An antibody Fv against an Actinomycetes glycosyltransferase family 2 protein

The starting design was an antibody Fv that sat across helices, strands and loops of a glycosyltransferase family 2 protein from Actinomycetes.

Target, possibly a single domain of the protein: MTEVADRVTVVMITHNRRAELERTLKHMTSLSDEAPIVLVDNASTDGTVEMVRDLFPEVRLLALSENLGGVARNRAVDIVTTPYVAFCDDDTRWQEGALSLGAARLDA

Starting design: VH: EVQLVESGGGLVQPGGSLRLSCAASGYEISLYMIHWVRQAPGKGLEWVGYNFLKRGATNYNEKFKGRFTISSDKSKNTAYLQMNSLRAEDTAVYYCSRPRHFYTFYYWGQGTLVTVSS VL: DIQMTQSPSSLSASVGDRVTITCRASQALDKYLAWYQQKPGKAPKLLIYSARVLQTGVPSRFSGSGSGTDFTLTISSLQPEDFATYYCQEDYDRATTFGQGTKVEIK

Structure prediction before any mutation:
Amino acid sequence: MTEVADRVTVVMITHNRRAELERTLKHMTSLSDEAPIVLVDNASTDGTVEMVRDLFPEVRLLALSENLGGVARNRAVDIVTTPYVAFCDDDTRWQEGALSLGAARLDA
Amino acid sequence: EVQLVESGGGLVQPGGSLRLSCAASGYEISLYMIHWVRQAPGKGLEWVGYNFLKRGATNYNEKFKGRFTISSDKSKNTAYLQMNSLRAEDTAVYYCSRPRHFYTFYYWGQGTLVTVSS
Amino acid sequence: DIQMTQSPSSLSASVGDRVTITCRASQALDKYLAWYQQKPGKAPKLLIYSARVLQTGVPSRFSGSGSGTDFTLTISSLQPEDFATYYCQEDYDRATTFGQGTKVEIK
């Protein structure tokens, strides 16, 4: 539990995909590894920012004023405080334990 | 398990210098931020600053800039707080801490007391 | 510099009481605020981060609320082990500031 949360930060980018993101974050925040999540919002206009702030307080949100595409993930890396970063899309759903297994391989 | 142990506190005269140590075990200090937080007797918590070896970064509370230096030694798995030009108001328990969720301090040592007095 | 002001500076309460502590920031923090408990002679203990997210292992009688500049820590039914000093802390950017503390004493 605390081991992955100490070692890996999940970085996710989104733009105007509120419904898909909500499902993905419900899944990702339910994992027992409790890894910190940084979400970069590429200037969504569909209520994404409000939804994340209301439903997922544990997610660190970077709400950009313009859409930077994939380059937006660089903004998240600047605030990461764990040694490892796992990049994922706003529709990525990792199985329980996947981050723990990946982190163990990197430590070896 | 993650453990942090401060040492090096003691009595020092005004104008003097002292180096505190924060020995880390259960993880590699070079991969994480290490912060110093102090607490004067009967007073509240005051953030001093951090060192983040992995990113080559340091930052300080402006109150201490120029007098205090935070560094880390990977080979000894230890962080340091160098304090110079000490004053009576620097009398405090000094804690080292490693955050877990961004800058929220989850791991703490037990502190080391510095007394600045004639 | 962000200034953090807690109210009250101290309070007296009995076991079973509902206790509310407030923290006001000099500028908006979104939800990037944490609460700590500290007992005499001990290091602080993290209770809540991101204004309302309970740290694992913290009893559910503790709750946080607020966003922007005004934040509240609530203990729904005070227990003997909850007599302590409580601190808020802004976690907004690359620097951080603690509030001055609120001491909760036995009545």

Binder residues are marked HC (heavy chain) or LC (light chain), and unmarked residues belong to the target. Numbering is sequential along each chain. Every structure and outcome here reflects a computational view of the interface, not a laboratory measurement.

The heavy chain surrounded target D6, with salt bridges from HC R98 and HC R100 and hydrogen bonds from HC Y32 and HC Y107. HC F102 lay against P36, V38, R60 and I79, while CDR-H1 and CDR-H2 covered T81 and P83. The light chain met the stretch from R53 to L61. Each mutant was built on and compared with the working design, the best found up to that point.

HC F52->N, in CDR-H2, left predicted binding about the same and was not kept. The phenylalanine had rested on T81, whereas asparagine only grazed V80, and LC V53 lost contact with E58. The aromatic ring appeared dispensable.

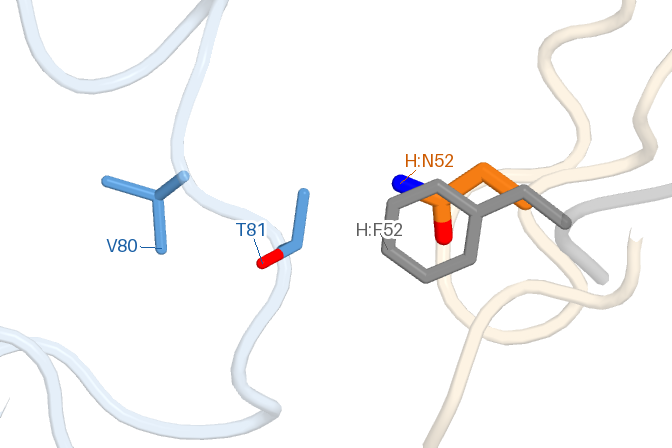
HC F52->N is shown near V80 and T81, with the old side chain gray, the new one orange and target residues blue. Each close-up shows one of several predicted models, with close polar atoms joined by dashes; the discussion ignores those that don't recur across predictions.

HC R55->Y/HC Y103->H underperformed in silico. The CDR-H2 arginine had hydrogen-bonded to the V77 backbone, and the CDR-H3 tyrosine had lightly brushed T81. The mutant could not be placed reliably on the target, so its contacts offered no explanation, and neither mutation could be blamed alone.

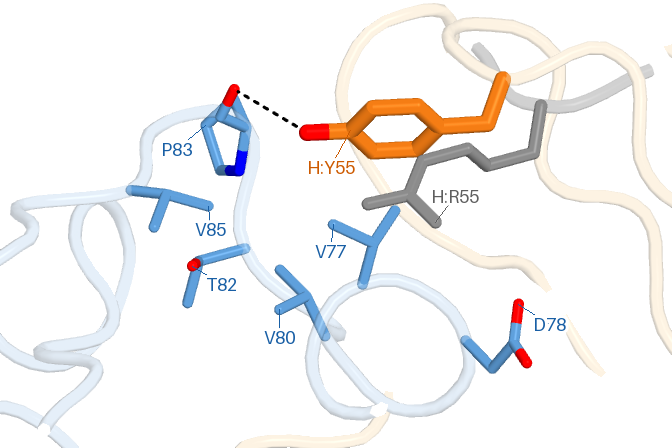
HC R55->Y is shown with target V77, D78, V80, T82 and P83.

With HC M33->L, the modelled interface deteriorated. This CDR-H1 methionine had lain against T81, and the leucine mutant gave no dependable binding geometry. Both residues are hydrophobic, so the flexible, unbranched shape of methionine may have mattered.

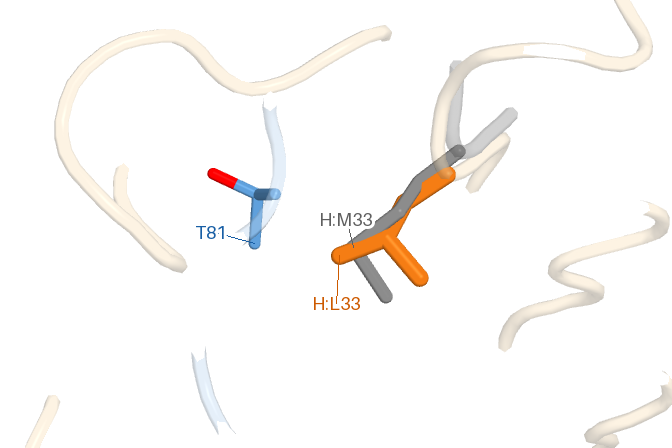
HC M33->L is shown beside target T81.

HC R55->Y/LC Y32->Q had a neutral predicted effect and was set aside. The new HC tyrosine hydrogen-bonded to the backbone of T82 and P83 instead of V77. In CDR-L1, glutamine preserved the packing against R60 but lost the bond to the L61 backbone. The mutations may each have been harmless, or may have offset one another.

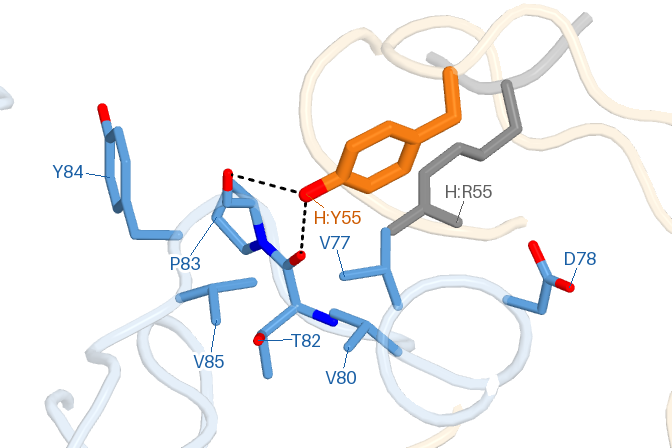
HC R55->Y is shown with the target segment that includes V77, T82 and P83.

HC Y32->R was a far poorer predicted binder. The CDR-H1 tyrosine had packed against D6 and P83 while hydrogen-bonding to the D6 backbone, and with arginine no trustworthy arrangement emerged. Although a positive charge might seem suited to a nearby aspartate, it apparently could not replace the fit of the ring.

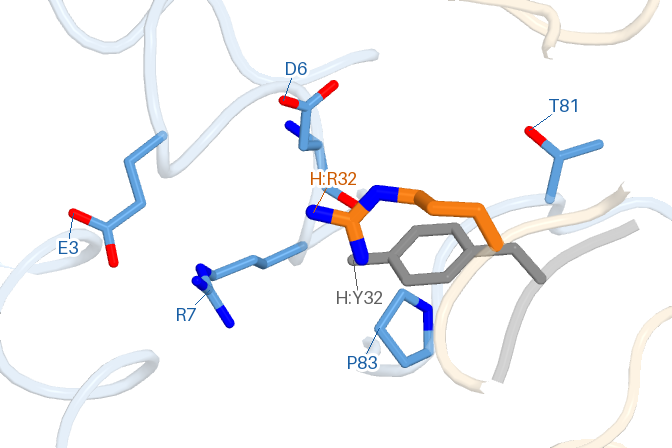
HC Y32->R is shown among target E3, D6, R7, T81 and P83.

HC R98->K, at the base of CDR-H3, was predicted to diminish binding. Arginine had formed a salt bridge with D6, and the placement of the lysine mutant was uncertain. Since the charge was conserved, the reach or forked geometry of arginine may have been important to that bridge.

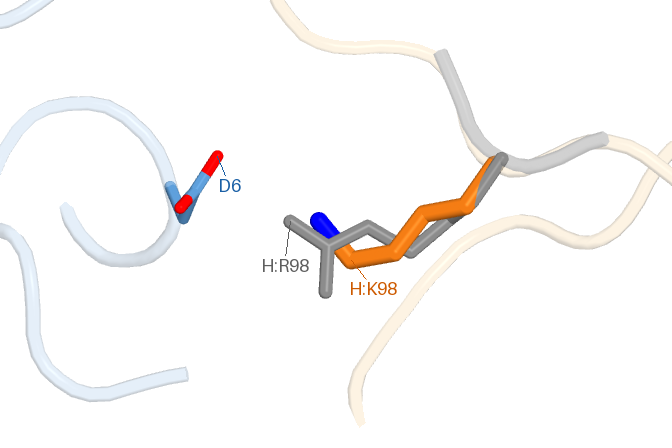
HC R98->K is shown with target D6.

HC F52->I/HC R98->N roughly matched the working design in silico and was not adopted. Isoleucine gave up the T81 contact, and asparagine traded the D6 salt bridge for packing on M1, which HC V2, HC G26 and HC Y27 also engaged. HC Y32 and HC R55 lost their bonds to the target backbone, and HC K54 left P83. The new contacts at the target's N-terminus may have compensated for these losses.

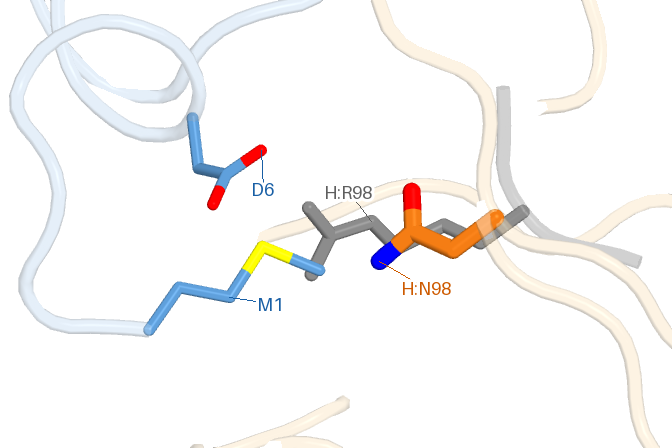
HC R98->N is shown with target M1 and D6.

With HC R55->K, the modelled interface improved, and this mutant became the working design. Where arginine had bonded to the backbone of V77, lysine reached those of V77, D78 and V80. Carbonyl oxygens are often exposed where a helix ends, and the compact ammonium group probably fitted this cluster better than a flat guanidinium.

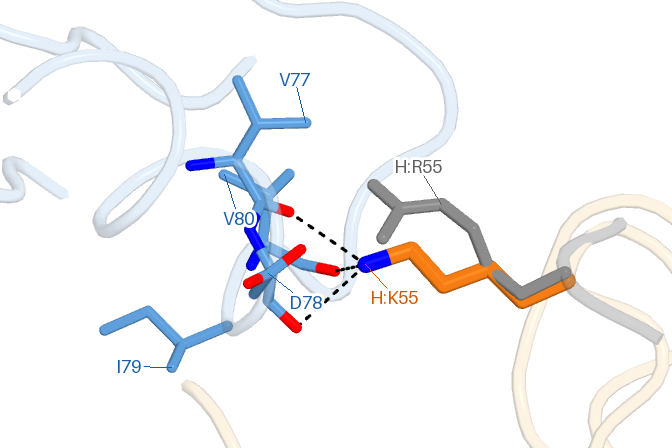
HC R55->K is shown beside target V77, D78, I79 and V80.

HC F102->I/LC R94->Y made little difference to predicted binding and was dropped. Isoleucine retained R60 and bonded through its backbone to T81, but lacked the ring's packing on P36 and V38. In CDR-L3, arginine had skimmed D78, and tyrosine found no lasting partner. Among other shifts, the LC D91 salt bridge to R60 disappeared, while LC Y49 met E58 and the LC Y92 backbone bonded to R60, perhaps balancing the losses.

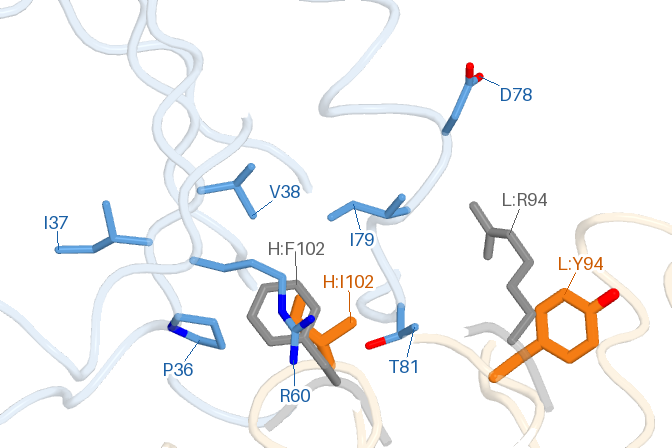
HC F102->I/LC R94->Y is shown with target P36, V38, R60, D78 and T81.

For HC L31->S/HC Y32->F, the predicted effect was negative. Serine still touched P83, as leucine had, and phenylalanine still covered D6 and P83. Removing the tyrosine hydroxyl, however, eliminated the bond to the D6 backbone, and HC K55 also lost its bond to D78. The missing hydroxyl was a plausible cause, though the smaller serine could have contributed.

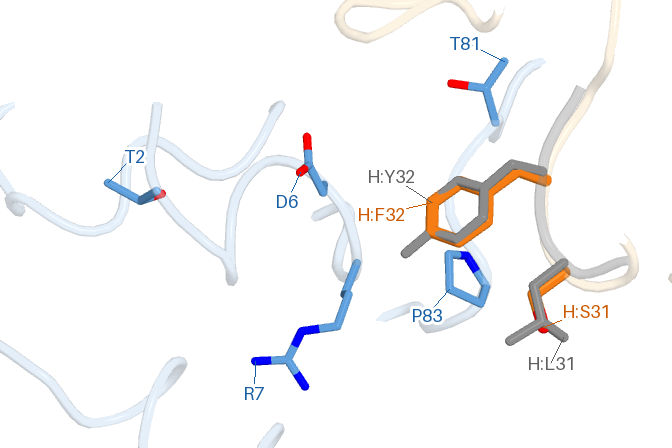
HC L31->S/HC Y32->F is shown with target T2, D6, R7, T81 and P83.

LC R94->M outperformed the working design in silico and was carried forward with HC K55. Methionine, like arginine, made only glancing contact with D78, so local contacts did not explain the gain. Elsewhere, HC F102 added packing on T9 and a bond from its backbone to T81, and HC Y103 settled against R60. LC S50 lost its bond to P57 and LC D91 its bridge to R60. The benefit may have come indirectly, through better seating of CDR-H3.

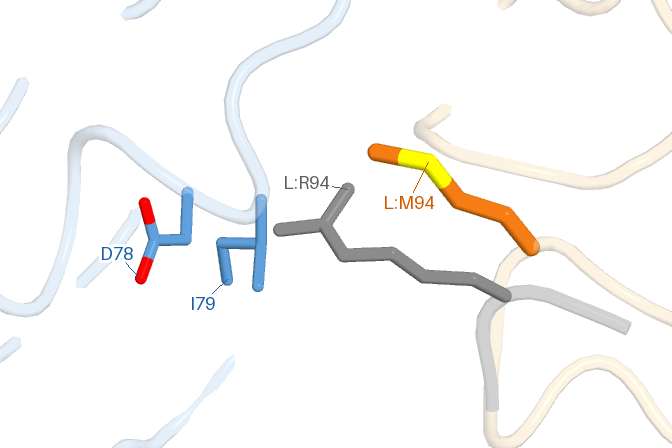
LC R94->M is shown near target D78 and I79.

HC E28->I had no appreciable predicted effect and was not retained. Neither side chain engaged the target consistently, suggesting that this CDR-H1 position was peripheral. HC H101 lost its bond to the E58 backbone without evident cost.

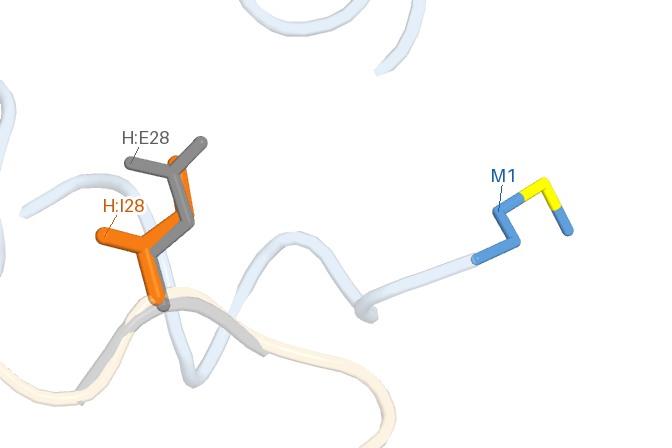
HC E28->I is shown with target M1.

HC F52->Y was a comparable predicted binder, so the working design stood. By this stage the phenylalanine only skirted V80 and T81. Tyrosine added a hydrogen bond to the V80 backbone, and HC R100 picked up A5. A new hydrogen bond often merely replaces one to water, which may explain the lack of gain.

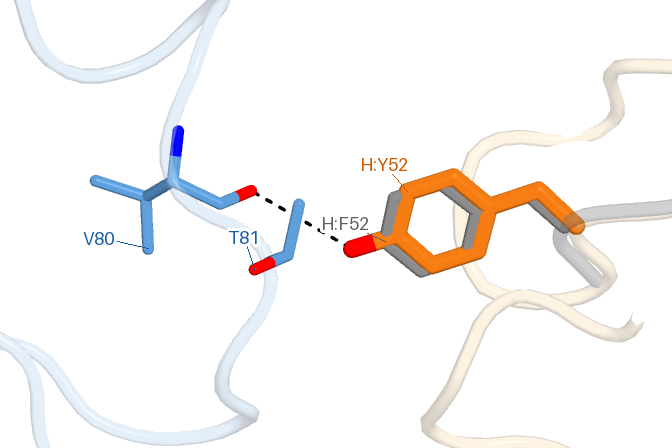
HC F52->Y is shown beside target V80 and T81.

With HC Y32->W, the modelled interface deteriorated sharply. Tryptophan kept the D6 backbone bond and the P83 contact, and even added packing on D6 and R7. Yet HC R100 lost a salt bridge with E3, HC F102 left T9 and HC Y103 left R60. The larger ring may have unsettled CDR-H3, although the contacts did not fully account for so large a drop.

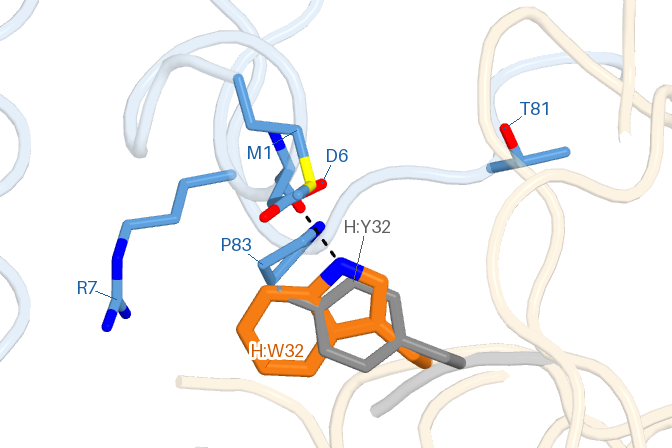
HC Y32->W is shown among target M1, D6, R7, T81 and P83.

HC Y103->S was a poorer predicted binder. In the working design, this tyrosine spanned R60, I79 and T81, whereas serine held no stable contact. Its neighbours HC R100, HC H101 and HC F102 lost interactions with E3, E58 and T9, respectively. The large side chain probably both covered the target and braced the loop.

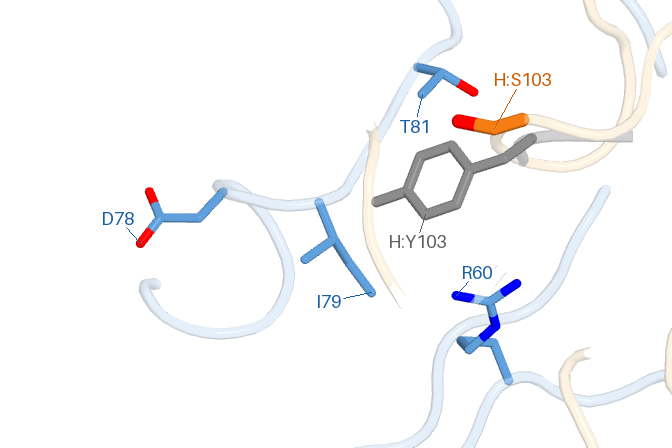
HC Y103->S is shown with target R60, D78, I79 and T81.

HC K54->I, in CDR-H2, underperformed in silico. Lysine had been at the edge of P83, and isoleucine made no persistent contact. That small local change came with the loss of HC F102 packing on T9 and HC Y103 packing on R60 and T81, which suggested an indirect cost to CDR-H3.

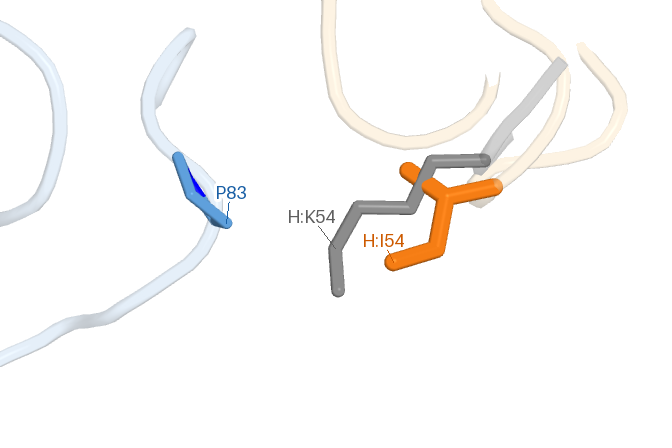
HC K54->I is shown near target P83.

LC S50->R, in CDR-L2, was predicted to diminish binding. Serine had scarcely reached P57, while arginine bonded to its backbone and lay against P57 and E58. It also brought a positive charge close to target R60, and HC H101 lost its contacts with P36 and E58. Repulsion and disturbance of that histidine probably outweighed the added packing.

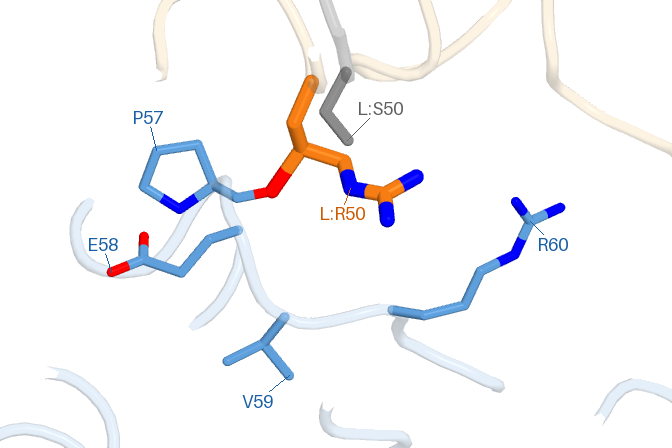
LC S50->R is shown with target P57, E58, V59 and R60.

LC K31->N/LC Y32->F, in CDR-L1, was predicted to boost binding and became the working design. Asparagine kept lysine's bond to the P57 backbone but not that to V59, and phenylalanine stayed on R60 without tyrosine's bond to L61. LC D91 regained its bridge to R60, while HC R100 lost E3 and HC H101 lost P36. Less positive charge near R60 may have helped, but neither mutation was tested alone. The restored bridge was an insufficient explanation, having also appeared in mutants that underperformed.

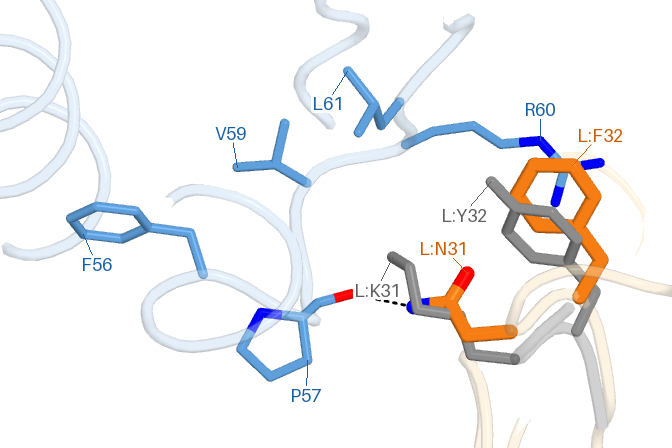
LC K31->N/LC Y32->F is shown with target F56, P57, V59, R60 and L61.

The best design overall combined HC R55->K/LC K31->N/LC Y32->F/LC R94->M. It was a far better predicted binder than the starting design, and its interface was modelled with confidence.

Final design: VH: EVQLVESGGGLVQPGGSLRLSCAASGYEISLYMIHWVRQAPGKGLEWVGYNFLKKGATNYNEKFKGRFTISSDKSKNTAYLQMNSLRAEDTAVYYCSRPRHFYTFYYWGQGTLVTVSS VL: DIQMTQSPSSLSASVGDRVTITCRASQALDNFLAWYQQKPGKAPKLLIYSARVLQTGVPSRFSGSGSGTDFTLTISSLQPEDFATYYCQEDYDMATTFGQGTKVEIK

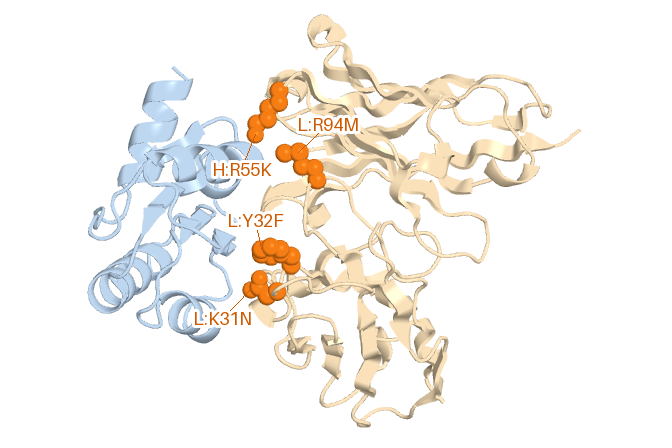
The whole final complex is shown with the target pale blue, the binder pale orange and the side chains that differ from the start as orange spheres.

Around target D6, the predictions favored tyrosine at HC 32, alongside the salt bridges from HC R98 and HC R100 and the hydrogen bond from HC Y107. At the helix end and loop from V77 to P83, they favored lysine at HC 55 for the exposed backbone, methionine at HC 33 against T81, and lysine at HC 54. The rings of HC F102 and HC Y103 carried the central packing around R60, although isoleucine at HC 102 was tolerated in a double mutant. On the light chain, the preferred residues were uncharged at the altered sites: LC N31 against the P57 backbone together with LC F32 on R60, and LC M94 at the margin.

HC 28 and HC 52 accepted substitutions without predicted gain. The changes to avoid, on these predictions, were replacing HC Y32 with a charged or bulkier residue, shrinking HC Y103, putting isoleucine at HC 54, and placing positive charge beside target R60. Even the conservative HC M33->L and HC R98->K were disfavored, suggesting that this surface asks for particular side-chain shapes as well as suitable chemistry.